Scientist: A lone histidine sits among the leucines of this site, with arginines nearby. The target is an AbiEi family antitoxin domain-containing protein from Corynebacterium hesseae, and the binder is a nanobody.

Target: MKAWTTAELREMGLSKEAIRRKLRAGKLFRVHRGIYSDEWSPLAVARALAHGLSRIHFTGKTAREIHLGRKLTFPLEAEGPRTLKGKNFEVTHSRLSATTKVNDLPVVQVLWAARRLAGLESLVLRPS

Starting nanobody: QVQLQESGGGLVQAGGSLRLSCVASGRTISGFLMVWFRQAPGKERKFVAAILVGETYYAESVKGRFTISRDNAKNTVHLQMNSLKPEDTAVYYCHSLDMDTEENYWGKGTQVTVSS

Modelled complex:
Amino acid sequence: MKAWTTAELREMGLSKEAIRRKLRAGKLFRVHRGIYSDEWSPLAVARALAHGLSRIHFTGKTAREIHLGRKLTFPLEAEGPRTLKGKNFEVTHSRLSATTKVNDLPVVQVLWAARRLAGLESLVLRPS
Amino acid sequence: QVQLQESGGGLVQAGGSLRLSCVASGRTISGFLMVWFRQAPGKERKFVAAILVGETYYAESVKGRFTISRDNAKNTVHLQMNSLKPEDTAVYYCHSLDMDTEENYWGKGTQVTVSS
Repeated sequence: MKAWTTAELREMGLSKEAIRRKLRAGKLFRVHRGIYSDEWSPLAVARALAHGLSRIHFTGKTAREIHLGRKLTFPLEAEGPRTLKGKNFEVTHSRLSATTKVNDLPVVQVLWAARRLAGLESLVLRPS
Repeated sequence: QVQLQESGGGLVQAGGSLRLSCVASGRTISGFLMVWFRQAPGKERKFVAAILVGETYYAESVKGRFTISRDNAKNTVHLQMNSLKPEDTAVYYCHSLDMDTEENYWGKGTQVTVSS
């Protein structure tokens, strides 16, 4: 599965009309304004959002699904520098979270997310 | 309900090794966050290592010396402790967190004593 921004598609030589034709033909999917994928699934959308949005990471239900190796489900839950709400995802504003990558997805570190519940509030966490 | 039983503690000379085990009963722990803590006399309980699925985490003081691992077939988590130091002397506790329900469980602990 592959993802592109509008700028990337234009750099590859696609006009706006060519993009629209691919959308109508079901050969391209618009994940969000300016963000596209060649597949439509929660995983493909997650990868496209991570590619096209600056400094986001997955949190909440989506983070649990990622860390436990489960099938991702809509809506996707993420954190980032700005609140953003899309049809199949929500980004909440976050100042600071400890994050990592799992299966090439940026995601909140499990110990950070669970630190209150596991008694780890004083732990200094680092990317694995 | 989950019950955790630690084993493998004991007395060892500095530079030696011990392998701790935490056997769970009641439920399968393959999807749980499993954590080792330790508590030295008169001190607060401190994080040592954690594992979720294949992701592992270590306190800086044990990194490179301790290895946490999971044996799902035996419903067991291990802590391999190498290059032991007197500072590692503590009661070691196994802790589990069900990521779906947020329920957590503690073992009774196993004593590790490292002599100089």

How do they meet?

Colleague: The structures and binding effects here are all inferred by computation, not observed. Numbering runs sequentially along each chain, without an antibody scheme. The binder's CDR2 lies against target His67, Leu68, Val110 and Leu111, its framework phenylalanines cover Leu120, and CDR3 reaches Leu117 and Arg70.

Scientist: With that as the baseline, what happens when the binder's CDR2 takes glutamate 55 to leucine and tyrosine 57 to isoleucine?

Colleague: Predicted affinity falls sharply. In the baseline, Glu55 hydrogen-bonds to target His67, and Tyr57 rests on Gln109, Val110 and Leu111. Leucine cannot make that bond, but the variant has no reliable pose in which to check this explanation.

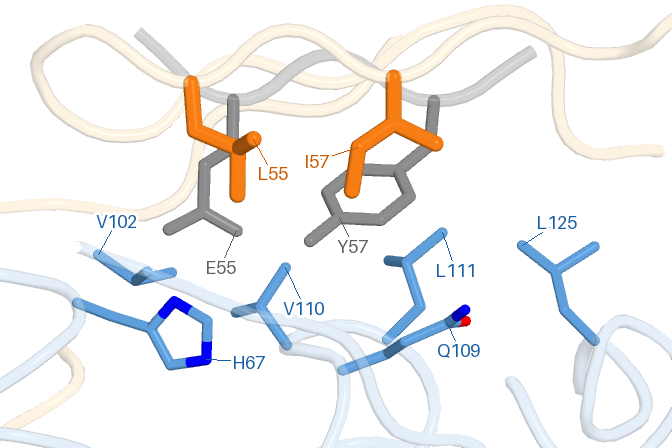
Glutamate 55 to leucine and tyrosine 57 to isoleucine near target His67 and Leu111, with old side chains gray, new ones orange and target residues blue. The close-ups each come from a single predicted structure, whose polar contacts are dashed; the description keeps to bonds found in a majority of the models.

Scientist: And glycine 31 to serine and leucine 33 to threonine in CDR1, with leucine 97 to phenylalanine in CDR3?

Colleague: A large predicted loss, with no dependable placement. Gly31 only grazes target Leu68, while Leu33 meets Leu111 and Leu97 meets Leu117. Reshaping those hydrophobic contacts may be costly.

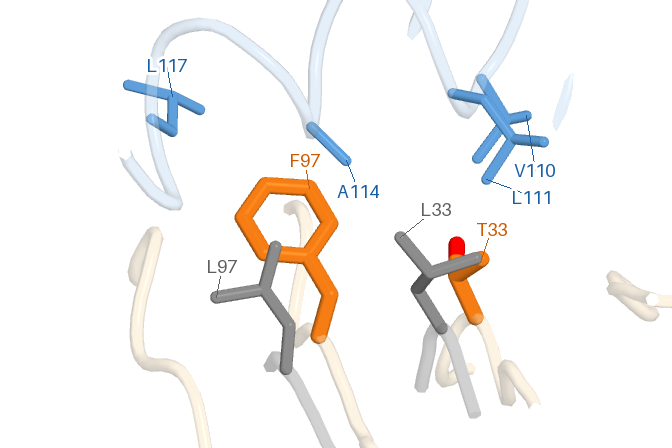
Leucine 33 to threonine and leucine 97 to phenylalanine near target Leu111 and Leu117.

Scientist: What about valine 53 to leucine and tyrosine 57 to aspartate, in CDR2?

Colleague: Predicted affinity is far lower, and the pose uncertain. Val53 normally touches target Leu68. Aspartate would put a charge beside Val110 and Leu111, plausibly a poor match.

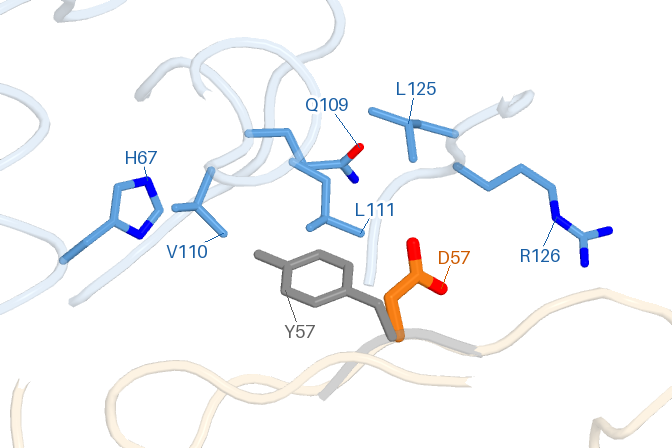
Tyrosine 57 to aspartate, overlaid on the baseline pose near target Val110 and Leu111.

Scientist: Glycine 31 to leucine, leucine 97 to isoleucine and aspartate 100 to asparagine?

Colleague: These are expected to reduce affinity greatly, and no convincing complex emerges. Neutral asparagine cannot keep the salt bridge from CDR3's Asp100 to target Arg70, though the substitutions beside Leu68 and Leu117 could also contribute.

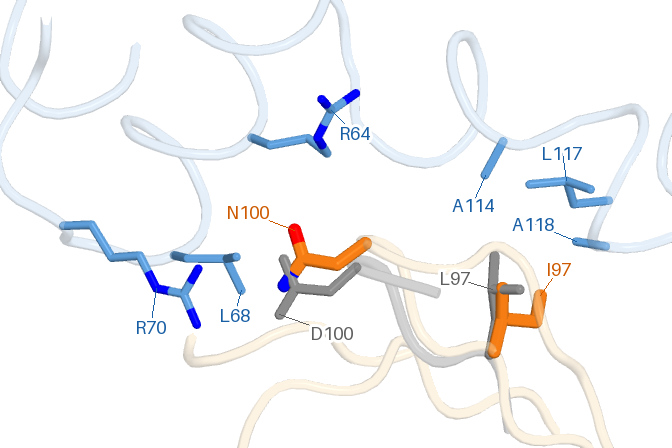
Leucine 97 to isoleucine and aspartate 100 to asparagine near target Leu117 and Arg70.

Scientist: Suppose a step combines glutamate 55 to threonine, tyrosine 57 to arginine and, in CDR3, asparagine 104 to glutamine.

Colleague: Predicted affinity drops steeply. The baseline's contacts with target His67 and Val110 are at stake, whereas Asn104 only brushes Leu117. With the pose unresolved, no single cause stands out.

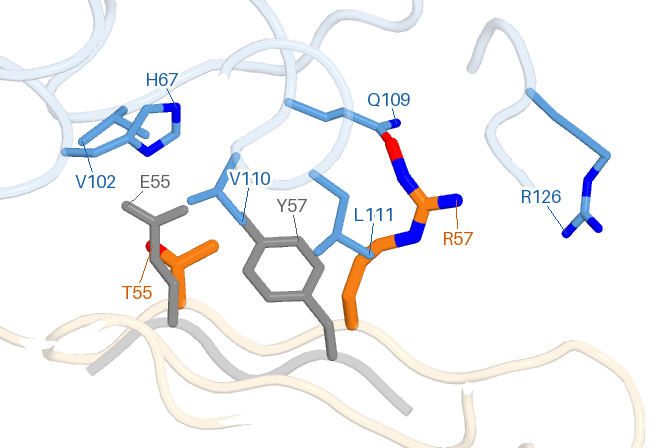
Glutamate 55 to threonine and tyrosine 57 to arginine near target His67 and Gln109.

Scientist: How about leucine 52 to methionine and threonine 56 to isoleucine in CDR2, plus aspartate 100 to glutamate?

Colleague: Another large predicted loss, without a trustworthy pose. Leu52 nestles against target His67, Leu68 and Val110, while Thr56 skims Ser128. Glutamate keeps the charge facing Arg70, so shape or reach may be the trouble.

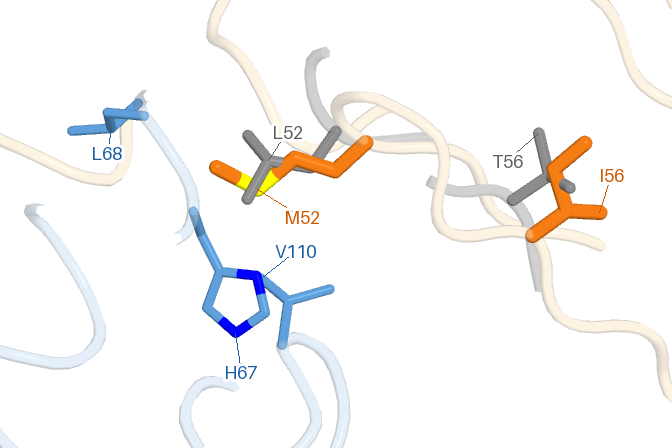
Leucine 52 to methionine and threonine 56 to isoleucine, with target His67, Leu68 and Val110.

Scientist: Leucine 33 to glycine, threonine 56 to aspartate and tyrosine 57 to phenylalanine?

Colleague: Predicted affinity is much lower, and the binder finds no clear seat. Phenylalanine preserves the ring, but glycine removes a side chain covering target Leu111, which could leave a gap.

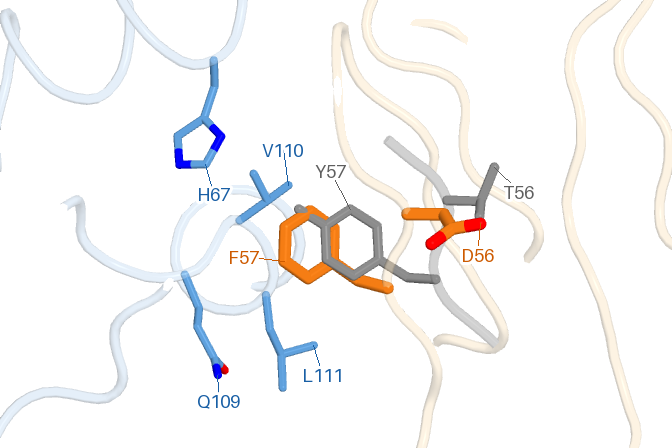
Threonine 56 to aspartate and tyrosine 57 to phenylalanine, with target Val110 and Leu111.

Scientist: And tyrosine 57 to tryptophan with methionine 99 to phenylalanine in CDR3?

Colleague: Predicted affinity is essentially unchanged, so the baseline stays. Trp57 keeps target Val110 and Leu111 but loses Gln109. Phe99 adds Arg64 and Leu68 to the methionine's Val110 contact. Meanwhile, binder Leu52 and Glu55 let go of His67, perhaps cancelling the extra packing.

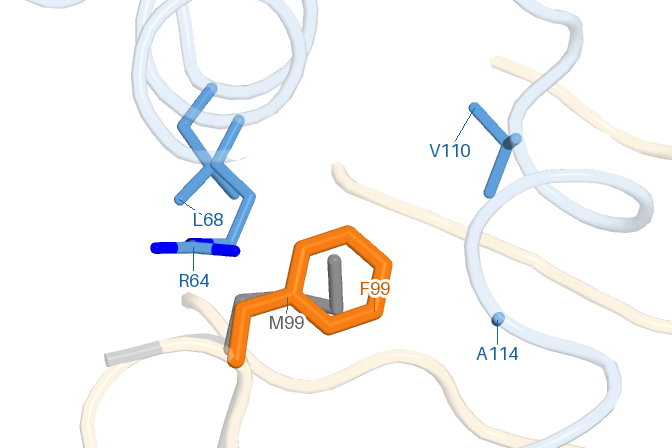
Methionine 99 to phenylalanine near target Arg64, Leu68 and Val110.

Scientist: What of glutamate 55 to threonine with threonine 56 to serine?

Colleague: Predicted affinity falls. Neither new residue holds a lasting target contact. Threonine is probably too short to replace the glutamate's hydrogen bond and packing against His67.

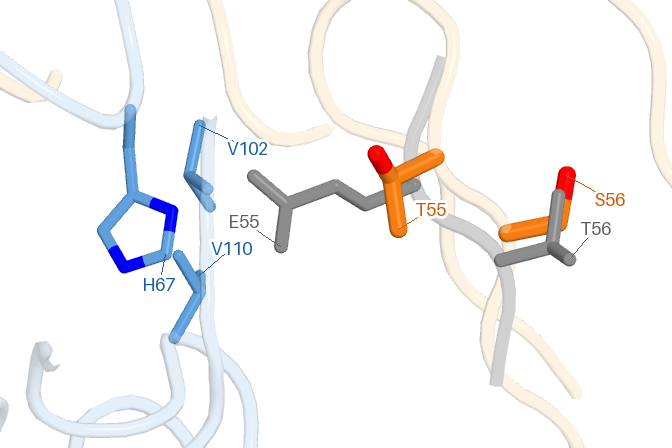
Glutamate 55 to threonine and threonine 56 to serine, with target His67 and Val110.

Scientist: Leucine 52 to lysine, valine 53 to isoleucine and, in CDR3, glutamate 102 to leucine?

Colleague: The step is expected to reduce affinity severely, leaving no credible pose. Lysine would bring charge to where Leu52 meets target Leu68 and Val110. The neighboring Val53 contact and Glu102's packing on Leu117 may suffer too.

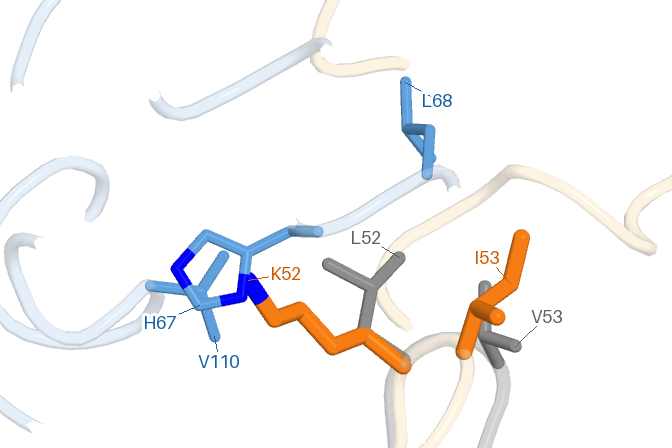
Leucine 52 to lysine and valine 53 to isoleucine, overlaid on the baseline pose near target His67 and Leu68.

Scientist: Leucine 33 to isoleucine, threonine 56 to histidine and tyrosine 57 to valine?

Colleague: A heavy predicted loss, with the placement in doubt. Leu33 and Tyr57 both lean on target Leu111. Their replacements are hydrophobic too, but branch near the backbone and may fit differently.

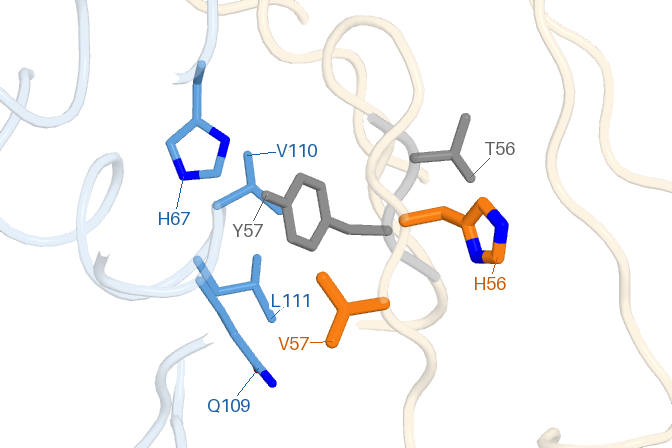
Threonine 56 to histidine and tyrosine 57 to valine, with target Val110 and Leu111.

Scientist: What follows from glycine 31 to threonine with glycine 54 to aspartate in CDR2?

Colleague: Predicted affinity rises, and both substitutions enter the baseline. Thr31 grazes target Arg70 as well as Leu68, while position 54 has no persistent contact before or after. The contacts explain little, though replacing glycines might steady the loops.

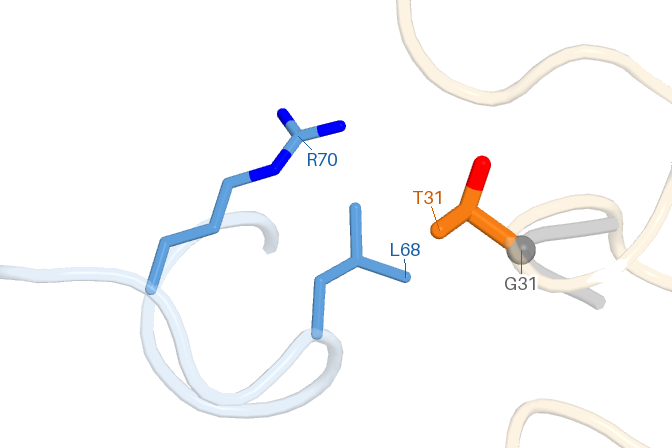
Glycine 31 to threonine near target Leu68 and Arg70.

Scientist: From there, leucine 52 to alanine, valine 53 to leucine and tyrosine 57 to arginine?

Colleague: Together they are expected to enhance affinity, and all are carried forward. Ala52 gives up target His67, Leu68 and Val110 for Leu111, while Leu53 covers His67 as well as Leu68. Where tyrosine lay on Val110 and Leu111, Arg57 stretches along Leu111, Leu123 and Leu125, hydrogen-bonding to Gln109 and the Arg126 backbone. Binder Leu33 gains Ala114 and Ala118, although Glu55 leaves His67.

Leu53 and Arg57 each appeared earlier in large predicted losses, so context seems to matter. Perhaps the small alanine lets the loop reseat.

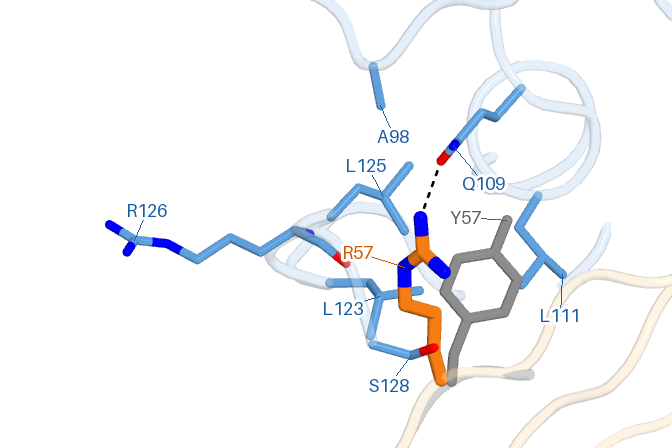
Tyrosine 57 to arginine near target Gln109, Leu123, Leu125 and Arg126, with the old binder overlaid on the new pose.

Scientist: And threonine 28 to serine in CDR1, leucine 97 to valine and asparagine 104 to histidine?

Colleague: Predicted affinity holds about level, and the baseline stands. Position 28 stays off the target. Val97 still touches Leu117, and His104 keeps the hydrogen bond that Asn104 now makes to that residue's backbone. Binder Ala52 gains Val110, while Leu33 loses Leu111 and Ala118.

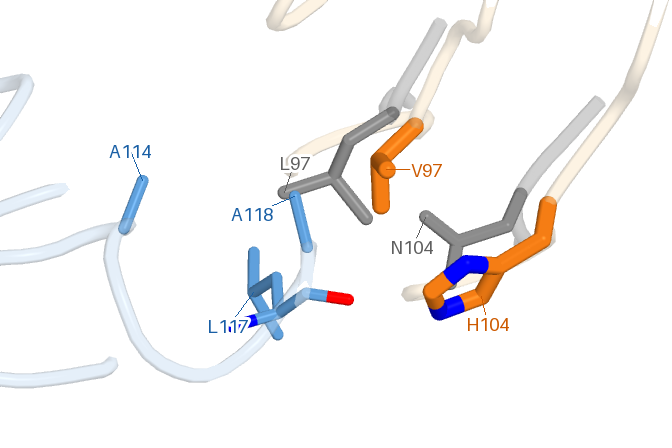
Leucine 97 to valine and asparagine 104 to histidine near target Leu117.

Scientist: What if those same CDR3 substitutions accompany phenylalanine 32 to asparagine in CDR1?

Colleague: There is no clear predicted change, so nothing is kept. Neither residue at position 32 engages the target steadily, and the Leu117 contacts survive, suggesting some tolerance there.

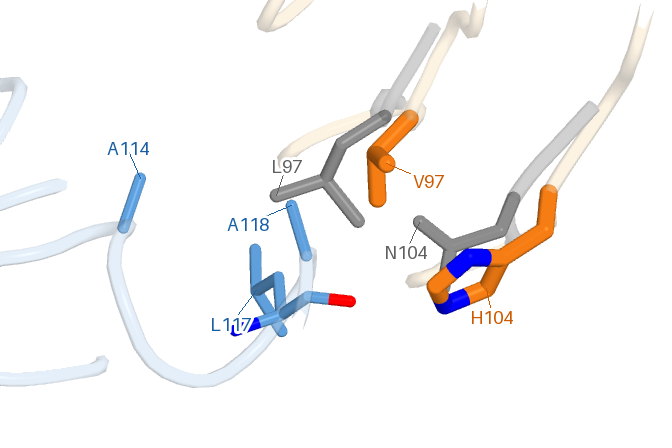
Leucine 97 to valine and asparagine 104 to histidine beside target Ala114, Leu117 and Ala118.

Scientist: Threonine 31 to serine, alanine 50 to tyrosine in CDR2, and leucine 97 to threonine?

Colleague: Predicted affinity plunges, and no pose is well supported. Ala50 sits just against target Leu111 and Leu120, where tyrosine may be too bulky. The other substitutions could weaken packing on Leu68 and Leu117.

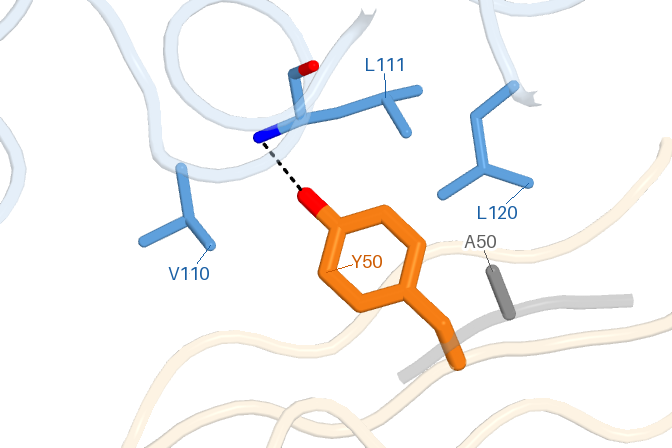
Alanine 50 to tyrosine near target Leu111 and Leu120.

Scientist: Which design comes out best overall?

Colleague: The one carrying Thr31, Ala52, Leu53, Asp54 and Arg57. Its predicted affinity is far higher than the starting nanobody's, with moderate confidence in the modelled interface.

Final nanobody: QVQLQESGGGLVQAGGSLRLSCVASGRTISTFLMVWFRQAPGKERKFVAAIALDETRYAESVKGRFTISRDNAKNTVHLQMNSLKPEDTAVYYCHSLDMDTEENYWGKGTQVTVSS

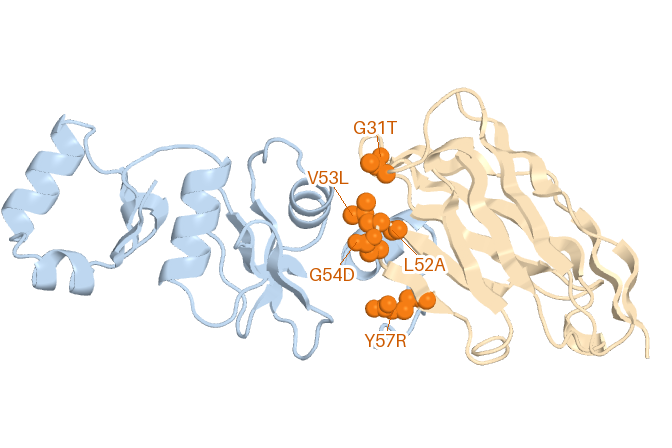
The final complex, with the target pale blue, the binder pale orange and substituted side chains as orange spheres.

Scientist: So what does this target want?

Colleague: The predictions favor hydrophobic cover for its exposed leucines: binder Leu33 on Leu111, Phe37 and Phe47 on Leu120, Leu53 on Leu68 and His67, and leucine or valine at 97 on Leu117. Met99 spans Leu68, Val110 and Ala114.

Around that core, they favor polar side chains with enough reach. Binder Arg57, alongside Ala52 and Leu53, bonds to target Gln109 and the Arg126 backbone. Glu55 ends up bonding to the backbone of Val110 and Leu111, while the acids Asp100 and Glu102 pair with Arg70 and Arg64.

They argue against shortening Glu55 and, less certainly because those substitutions come in groups, against bulk at 50, lysine at 52, or small residues at 33 and 57.